Tuning an antibody Fv against YoeB

The chemical problem with this site on YoeB, a putative bacterial mRNA interferase, is its mixed surface. Aromatic and aliphatic side chains lie among arginines, acids and exposed backbone groups, so a binder has to cover greasy patches without stranding the polar groups beside them.

Target: MALKAPDGKSTRDAVLAPQCLRDLEYWTRTKPKRARRVFKLVRSTLRDPFDGLGKPEPLRGEFAGSWSRRIDGEHRLIYRVTATRVYFLSARDHY

Starting Fv: VH: EVKLVESGGGLVQPGGSLTLSCATSGFTISDYAMYWVRQTPEKRLEWVAYISGPYSSKYYSDAVKGRFTISRDNAKNTLFLQMSRLKSEDTAVYYCARGTDDGFEYWGQGTSVTVSS VL: DVVMTQTPLSLPVSLGDQASISCRSSQSFLHELVGNLLHWYLQKPGQSPKLLIYKVSNRFSGVPDRFSGSGSGTDFTLKISRVEAEDLGVYFCSQQLGLPFVTFGGGTKLEIK

Folding the sequences together gives this model.
């Protein structure tokens, strides 16, 4: 069964911010297993942005409005959710 | 025509429990994100609870986390808020609202909850 | 903590006047890809809030063109070019920070002198 977003779309679109694209390119070149982990997190996030892989947590303080999933102990996938889209902001470093 | 009608409010003592209902019509409730939003006696608006349309993911404001449970019955197009361990700070008019990126387009008329000893 | 501050708290006007209401955010939620999900609501006496302006400057269906919104980042303004009696009530701004988080301003009461 197709899932609908409030504006008539069936699921949320993924949007890669320029920084997130650069981080993915970096991982594909330097740490391919980490790049694969990031793509698994992206799929999990599109399925359910608030639950699933990587212990999704909302960020607070100056980063309020964004969410974080653990890539590993050092790196996080940072994203923001709207009704029709998930914006993947970065996939390297820790906030 | 989209309609939302809240019910189940009333007077309760601190520590008590209450379940609010929001009957909806004119749309399929499982297709949309739904919120409970409350308006305090000081007229401030605060989001309380959220349920996603397709995934039934639930999230709560810090003020109510662990005490309130949002749920829905898709067959009856009805949203619920189960409230427990009520505090005086929970006194408010409770609205159900359908949310999009364009904001809250539809609100119910609200149901009043008063928590006092 | 994110705070939305509205000024003034009360705005007495004469019919036909221009009215201007300010909403300020304690931090910017403007994102290059997302924009500001900042909305305005009007709550008339005894009614629930109704959507007036969405995404800073877009009028909701049925809203007269005397209402306009502007701003970016931390500072947002709602203007009414010629106040009519049906415009009286309390105006709220809100900002969606990212699902599920929403913060509302404290409200501005528009009333006749």
């Amino acid at each position: 069964m197709a899932l609908k977003a409030p504006d008539g779309k069936s699921t949320r679109d993924a949007v890669l911010a320029p920084q997130c694209l650069r981080d993915l390119e970096y991982w594909t070149r330097t740490k391919p297993k980490r790049a694969r982990r990031v793509f698994k997190l992206v799929r999990s996030t599109l399925r359910d942005p608030f639950d699933g892989l990587g212990k999704p947590e909302p960020l607070r303080g100056e980063f309020a409005g964004s969410w974080s999933r653990r890539i590993d102990g050092e790196h996080r996938l940072i994203y923001r959710v709207t009704a029709t889209r998930v914006y993947f902001l970065s996939a390297r470093d820790h906030y | 025509e989209v309609k939302l009608v809240e019910s189940g409010g009333g007077l309760v003592q601190p520590g008590g429990s209450l379940t609010l209902s929001c009957a909806t019509s004119g749309f399929t409730i499982s297709d949309y994100a739904m919120y409970w939003v409350r308006q305090t006696p000081e007229k401030r608006l605060e989001w309380v609870a959220y349920i996603s349309g397709p995934y039934s993911s639930k999230y709560y404001s810090d003020a109510v986390k662990g005490r309130f449970t949002i749920s829905r019955d898709n067959a009856k197009n009805t949203l619920f808020l189960q409230m427990s361990r009520l505090k005086s700070e929970d006194t408010a008019v409770y609205y159900c609202a359908r949310g999009t990126d364009d904001g809250f387009e539809y609100w119910g008329q609200g149901t009043s909850v008063t928590v006092s000893s | 903590d994110v705070v939305m501050t509205q000024t003034p708290l009360s705005l007495p006007v004469s019919l036909g006047d221009q009215a201007s209401i300010s909403c300020r955010s304690s931090q910017s939620f403007l994102h290059e890809l997302v924009g500001n999900l900042l909305h305005w609501y009007l709550q008339k006496p005894g009614q629930s809030p109704k959507l007036l302006i969405y995404k800073v400057s877009n009028r909701f269906s049925g809203v007269p063109d005397r209402f306009s919104g502007s701003g970016s980042g931390t500072d947002f303004t709602l203007k009414i070019s010629r106040v009519e009696a049906e415009d009286l009530g309390v105006y709220f701004c809100s900002q969606q920070l990212g699902l599920p988080f929403v913060t509302f301003g404290g409200g501005t009461k528009l009333e006749i002198k």

All structures here, and every gain, loss or tie in binding, are computed estimates rather than measurements. Antibody residues carry HC (heavy chain) or LC (light chain) and are numbered sequentially along each chain, while residues without a prefix belong to the target. Each mutant is compared with the parent sequence, meaning the best design so far.

Start with LC N36E in CDR-L1, where the asparagine has no stable contact with the target. Predicted call: binding stays about the same. The glutamate finds no partner either. Elsewhere, HC Y55 picks up S10, T11 and R12 while HC S57 loses its hydrogen bond to D48. The new charge probably sits too far away to matter, and the parent sequence stays.

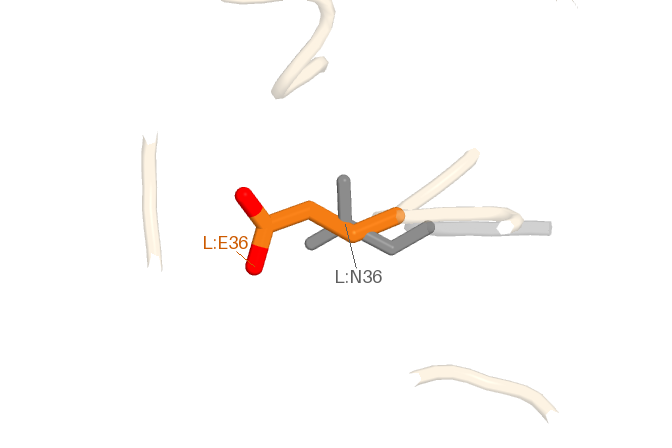
LC N36E, with the old side chain gray and the new one orange; target residues are blue in the close-ups, but none is near enough to appear here. Only one of the repeated predictions is pictured each time, with dashes for its possible hydrogen bonds; the discussion ignores those that don't recur across predictions.

The next mutant pairs HC P54G with LC L99G. The CDR-H2 proline has no steady contact, whereas the CDR-L3 leucine rests against F50, V81 and T82 and hydrogen bonds through its backbone to W67 and V81. Carrying both, the Fv is predicted to bind much as the parent sequence does. LC G99 keeps only the backbone bond to V81, but the pose shifts, bringing HC Y59 onto F50 and HC D101 onto T84. Those gains may offset the missing leucine. Neither mutation is kept.

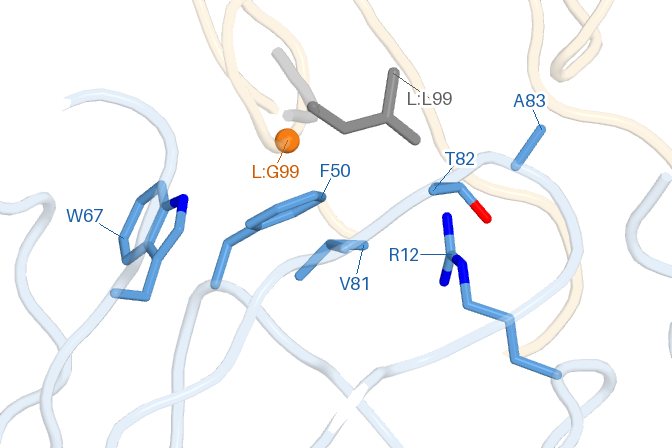
LC L99G, shown with target R12, F50, W67, V81, T82 and A83.

HC D31S comes together with HC D101A. HC D31 in CDR-H1 only grazes K4, A5 and P6, while HC D101 in CDR-H3 lies against T82 and A83, hydrogen bonding to T82 and the A83 backbone. Our model estimates that the pair greatly diminishes binding, and it cannot place the mutant with confidence. Alanine cannot replace the hydrogen bonds of HC D101, making that mutation the likelier cause, though this pair cannot prove it.

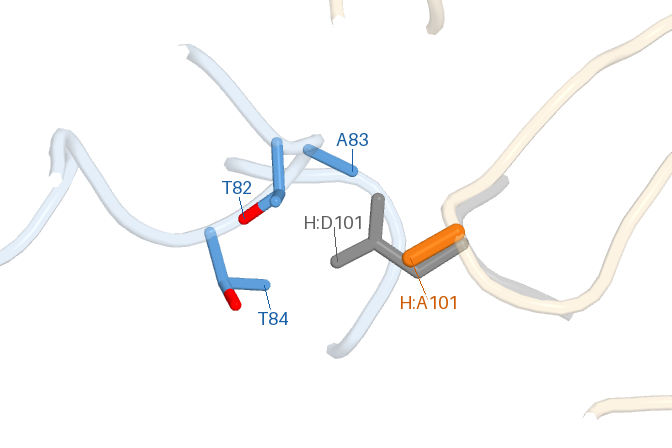
HC D101A laid onto the earlier design's pose, beside target T82, A83 and T84.

Now take HC Y55M with LC L99E. The CDR-H2 tyrosine leans on R47, and the leucine covers F50, V81 and T82. Predicted call: reduced binding. The methionine contacts D48 instead of R47. The glutamate keeps both backbone bonds and forms a salt bridge with R12, but loses T82. Putting a charge beside F50 and V81 may cost more than the salt bridge repays, or the missing tyrosine may be responsible.

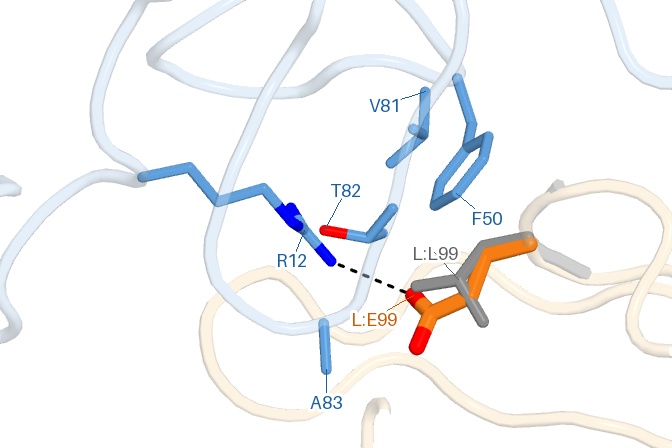
LC L99E among target R12, F50, V81, T82 and A83.

HC D101G changes only the aspartate that bonds to T82 and the A83 backbone. With this mutation, the Fv is expected to be severely impaired in binding. No reliable pose emerges. Since nothing else changes, the aspartate itself matters, probably because its carboxylate holds the target loop, although glycine could also loosen CDR-H3.

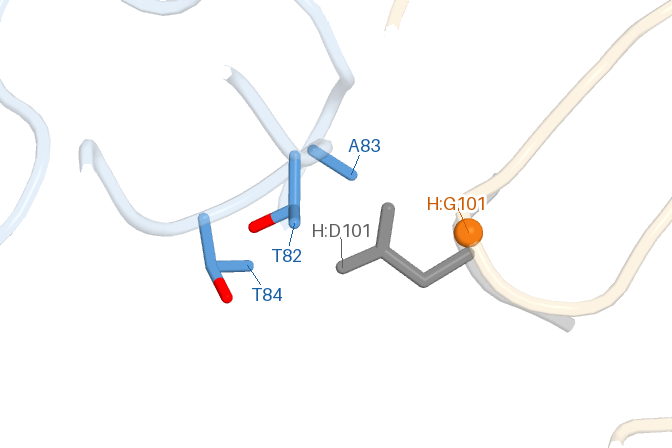
HC D101G next to target T82, A83 and T84.

Another mutant combines HC P54W and LC G98H. The proline has no steady partner, and the CDR-L3 glycine just brushes G65, R80 and V81. The model estimates a large drop in binding and again gives no trustworthy pose. Both mutations add bulk and change the backbone's preferences, so crowding or loop distortion is plausible at either site.

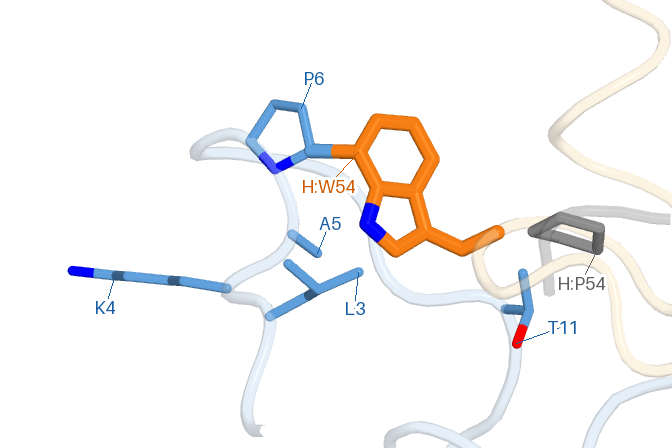
HC P54W near target L3, K4, A5, P6 and T11.

Consider HC S52A plus LC V34I. The CDR-H2 serine makes no lasting contact, and the CDR-L1 valine sits on Y87. Predicted call: enhanced binding. The alanine lightly touches R12, and the isoleucine reaches R80 as well as Y87. HC Y59 gains F50 and LC L99 gains A83, although the backbones of LC F29 and LC L97 lose their bonds to R80. Extra nonpolar contact may explain the gain, but neither mutation can claim it alone. Both enter the parent sequence.

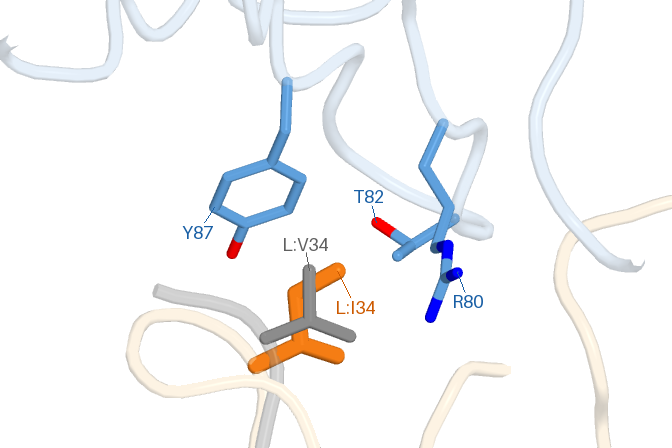
LC V34I with target R80, T82 and Y87.

In this parent sequence, HC D101 hydrogen bonds to T82, T84 and the A83 backbone, and the next mutation is HC D101H. Carrying it, the Fv is predicted to bind far more weakly, with no dependable pose. Histidine is polar but bulkier and usually neutral. Taken with the alanine and glycine mutants, this suggests that the loop's hydroxyls and backbone amides need a compact, charged acceptor.

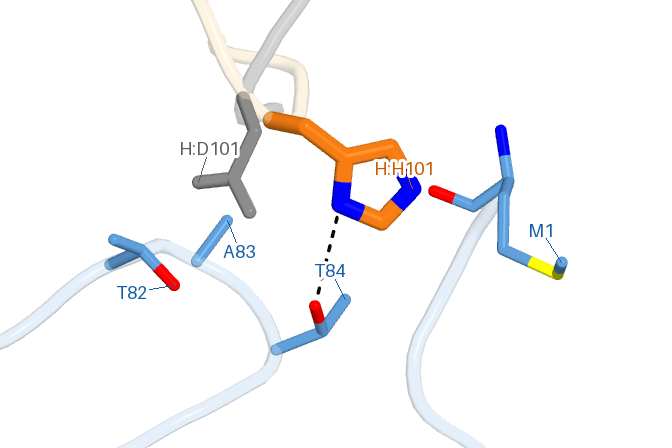
HC D101H with target M1, T82, A83 and T84.

LC L99G is now tried alone, replacing a leucine that lies across V81, T82 and A83 and makes backbone bonds to W67 and V81. Our model estimates that it diminishes binding. Glycine only skims F50, W67 and V81, and both bonds disappear, though LC F29 regains its bond to R80. The side chain probably helps seat the backbone. The earlier tie involved a different parent sequence, a second mutation and a shifted pose, any of which could have masked this cost.

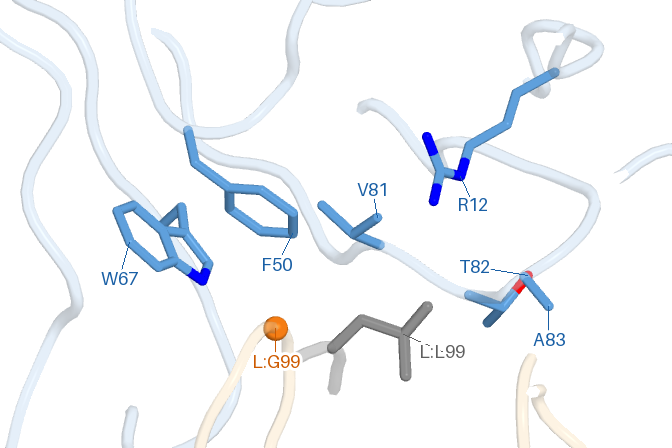
LC L99G as a single mutation, with target R12, F50, W67, V81, T82 and A83.

Next is HC A33V in CDR-H1, where the alanine has no consistent target contact. Predicted call: greatly enhanced binding. The valine settles against A83, with no other contact changes. Its added methyl groups likely fill a gap beside the loop that HC D101 holds. The mutation joins the parent sequence.

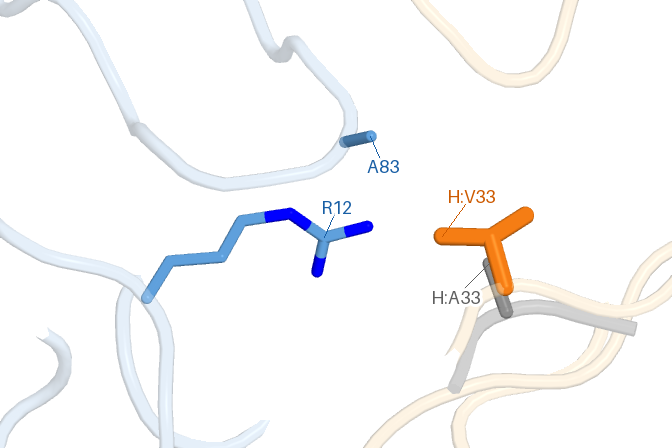
HC A33V with target R12 and A83.

HC Y50D replaces a CDR-H2 tyrosine that now hydrogen bonds to R12 and rests on F50. With aspartate there, the Fv is expected to be badly impaired in binding. The new residue makes no steady contact, HC V33 leaves A83, and HC P54 loses K9 and S10, despite new contacts from HC D31 and HC Y55. An acid near arginine sounds attractive, but this one is probably too short and cannot cover F50.

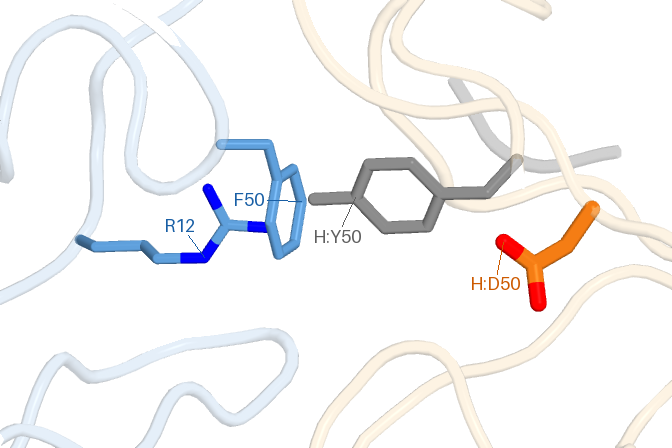
HC Y50D with target R12 and F50.

LC L99I and LC F101K arrive together in CDR-L3. The leucine contacts V81, T82 and A83, and the phenylalanine lies on P58 and W67. The model estimates that they sharply diminish binding. Isoleucine retains the leucine's contacts and adds F50, whereas lysine loses W67 and hardly reaches P58. That points to the lost aromatic ring, although isoleucine is not tested separately.

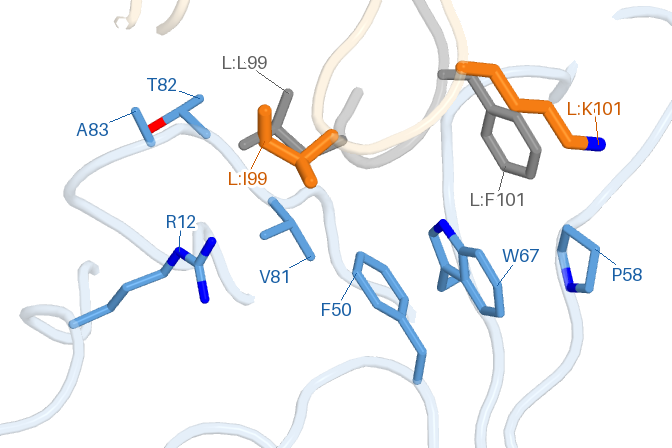
LC L99I and LC F101K with target R12, F50, P58, W67, V81, T82 and A83.

HC S57L alters the CDR-H2 serine that nestles against D48 and hydrogen bonds to it. Predicted call: much weaker binding. Leucine makes only glancing contact with D48 and F50, while HC P54 loses K9 and S10 and HC Y55 loses R47. A bulky group with no hydroxyl probably pushes this stretch of the loop away.

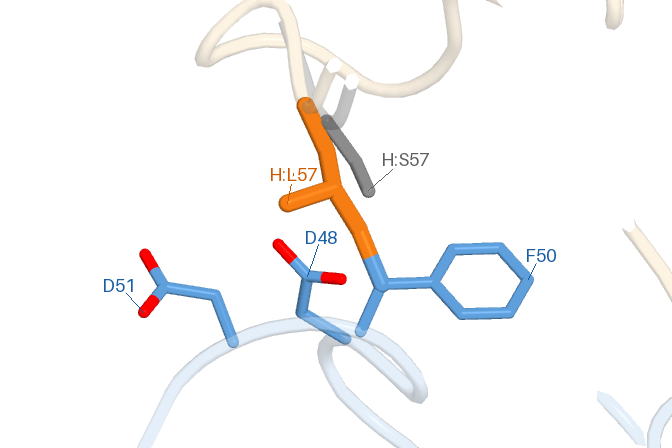
HC S57L with the old binder laid onto the new pose, beside target D48, F50 and D51.

HC Y50R returns to the tyrosine that bridges R12 and F50. Carrying arginine, the Fv is predicted to be strongly impaired in binding. Both contacts go, and a positive charge now sits near R12, which a few new LC contacts do not make up for. Repulsion may contribute, but aspartate also fares badly, so the shared problem is likely the loss of the ring and its hydroxyl.

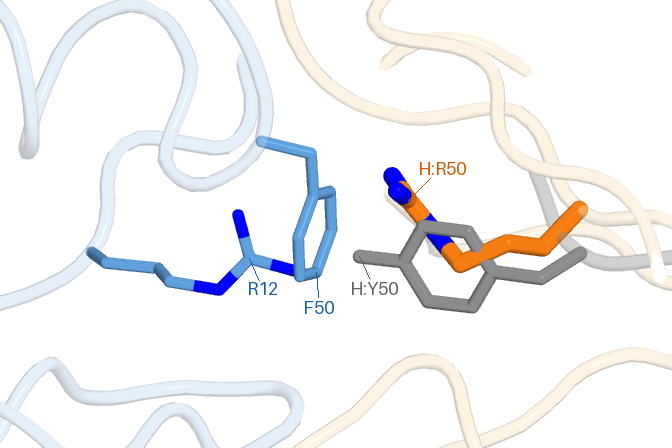
HC Y50R beside target R12 and F50.

In CDR-H3, HC G99L replaces a glycine that only just reaches A83. Our model estimates that this boosts binding. The contacts do not explain why, since leucine touches A83 just as lightly and HC D101 stops packing against it. A stiffer CDR-H3 is one possibility. The mutation goes into the parent sequence.

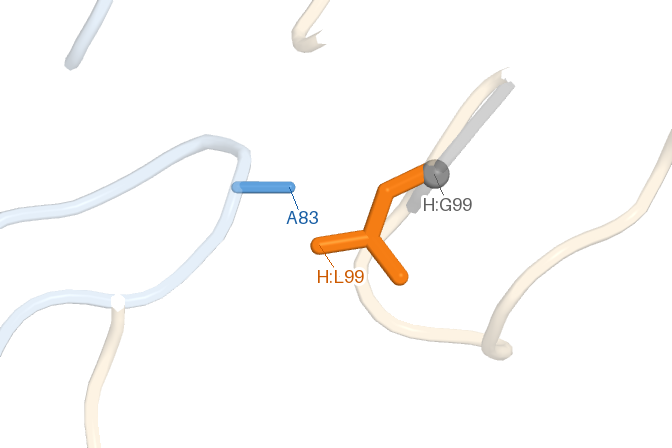
HC G99L near target A83.

LC I34N swaps out the isoleucine lying on R80 and Y87. Predicted call: little change in binding. Asparagine gives up R80 but stays against Y87 and adds a hydrogen bond to it, apparently an even trade. The parent sequence keeps isoleucine.

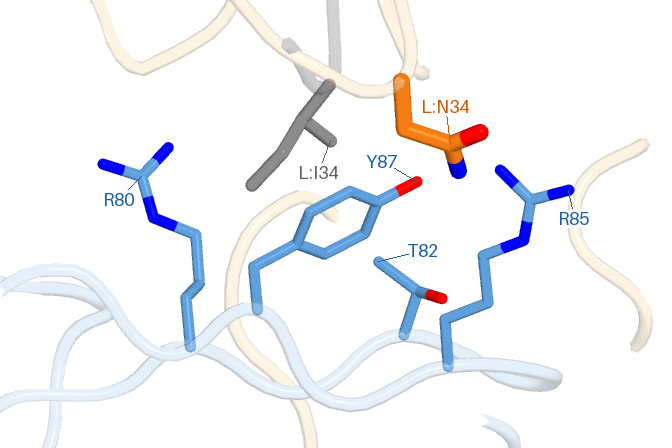
LC I34N with target R80, T82, R85 and Y87.

The best design therefore carries HC A33V, HC S52A, HC G99L and LC V34I. It has a confidently modelled interface and is predicted to bind far better than the starting Fv.

Final Fv: VH: EVKLVESGGGLVQPGGSLTLSCATSGFTISDYVMYWVRQTPEKRLEWVAYIAGPYSSKYYSDAVKGRFTISRDNAKNTLFLQMSRLKSEDTAVYYCARLTDDGFEYWGQGTSVTVSS VL: DVVMTQTPLSLPVSLGDQASISCRSSQSFLHELIGNLLHWYLQKPGQSPKLLIYKVSNRFSGVPDRFSGSGSGTDFTLKISRVEAEDLGVYFCSQQLGLPFVTFGGGTKLEIK

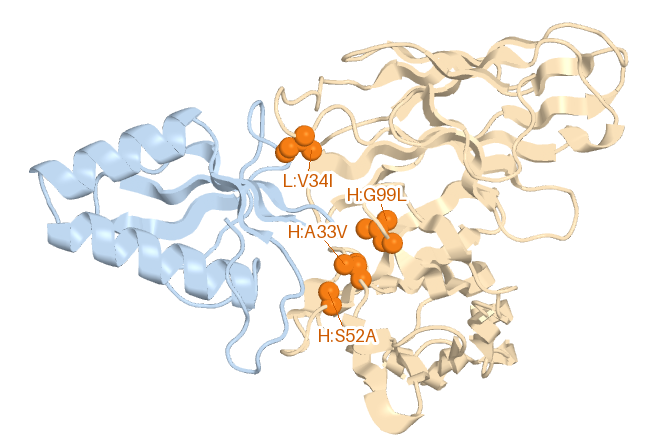
The final complex, with the target pale blue, the Fv pale orange and the side chains that differ from the start as orange spheres.

For this target, the predictions favor a firm hold on the loop from T82 to T84, with aspartate at HC 101 supplying hydrogen bonds and valine at HC 33 covering A83. They favor tyrosine at HC 50 to span R12 and F50, and a small hydroxyl side chain at HC 57 facing D48. In CDR-L3, they favor an aliphatic residue at LC 99 with its backbone paired to V81 and, less certainly, an aromatic ring at LC 101 over P58 and W67. Leucine is preferred to glycine at HC 99, while LC 34 accepts either isoleucine or asparagine against Y87. The things to avoid are replacing HC D101, putting a charge at HC 50 and putting a bulky nonpolar group at HC 57. On the weaker evidence of paired mutations, also be wary of charges at LC 99 or LC 101 and large rings at HC 54 or LC 98.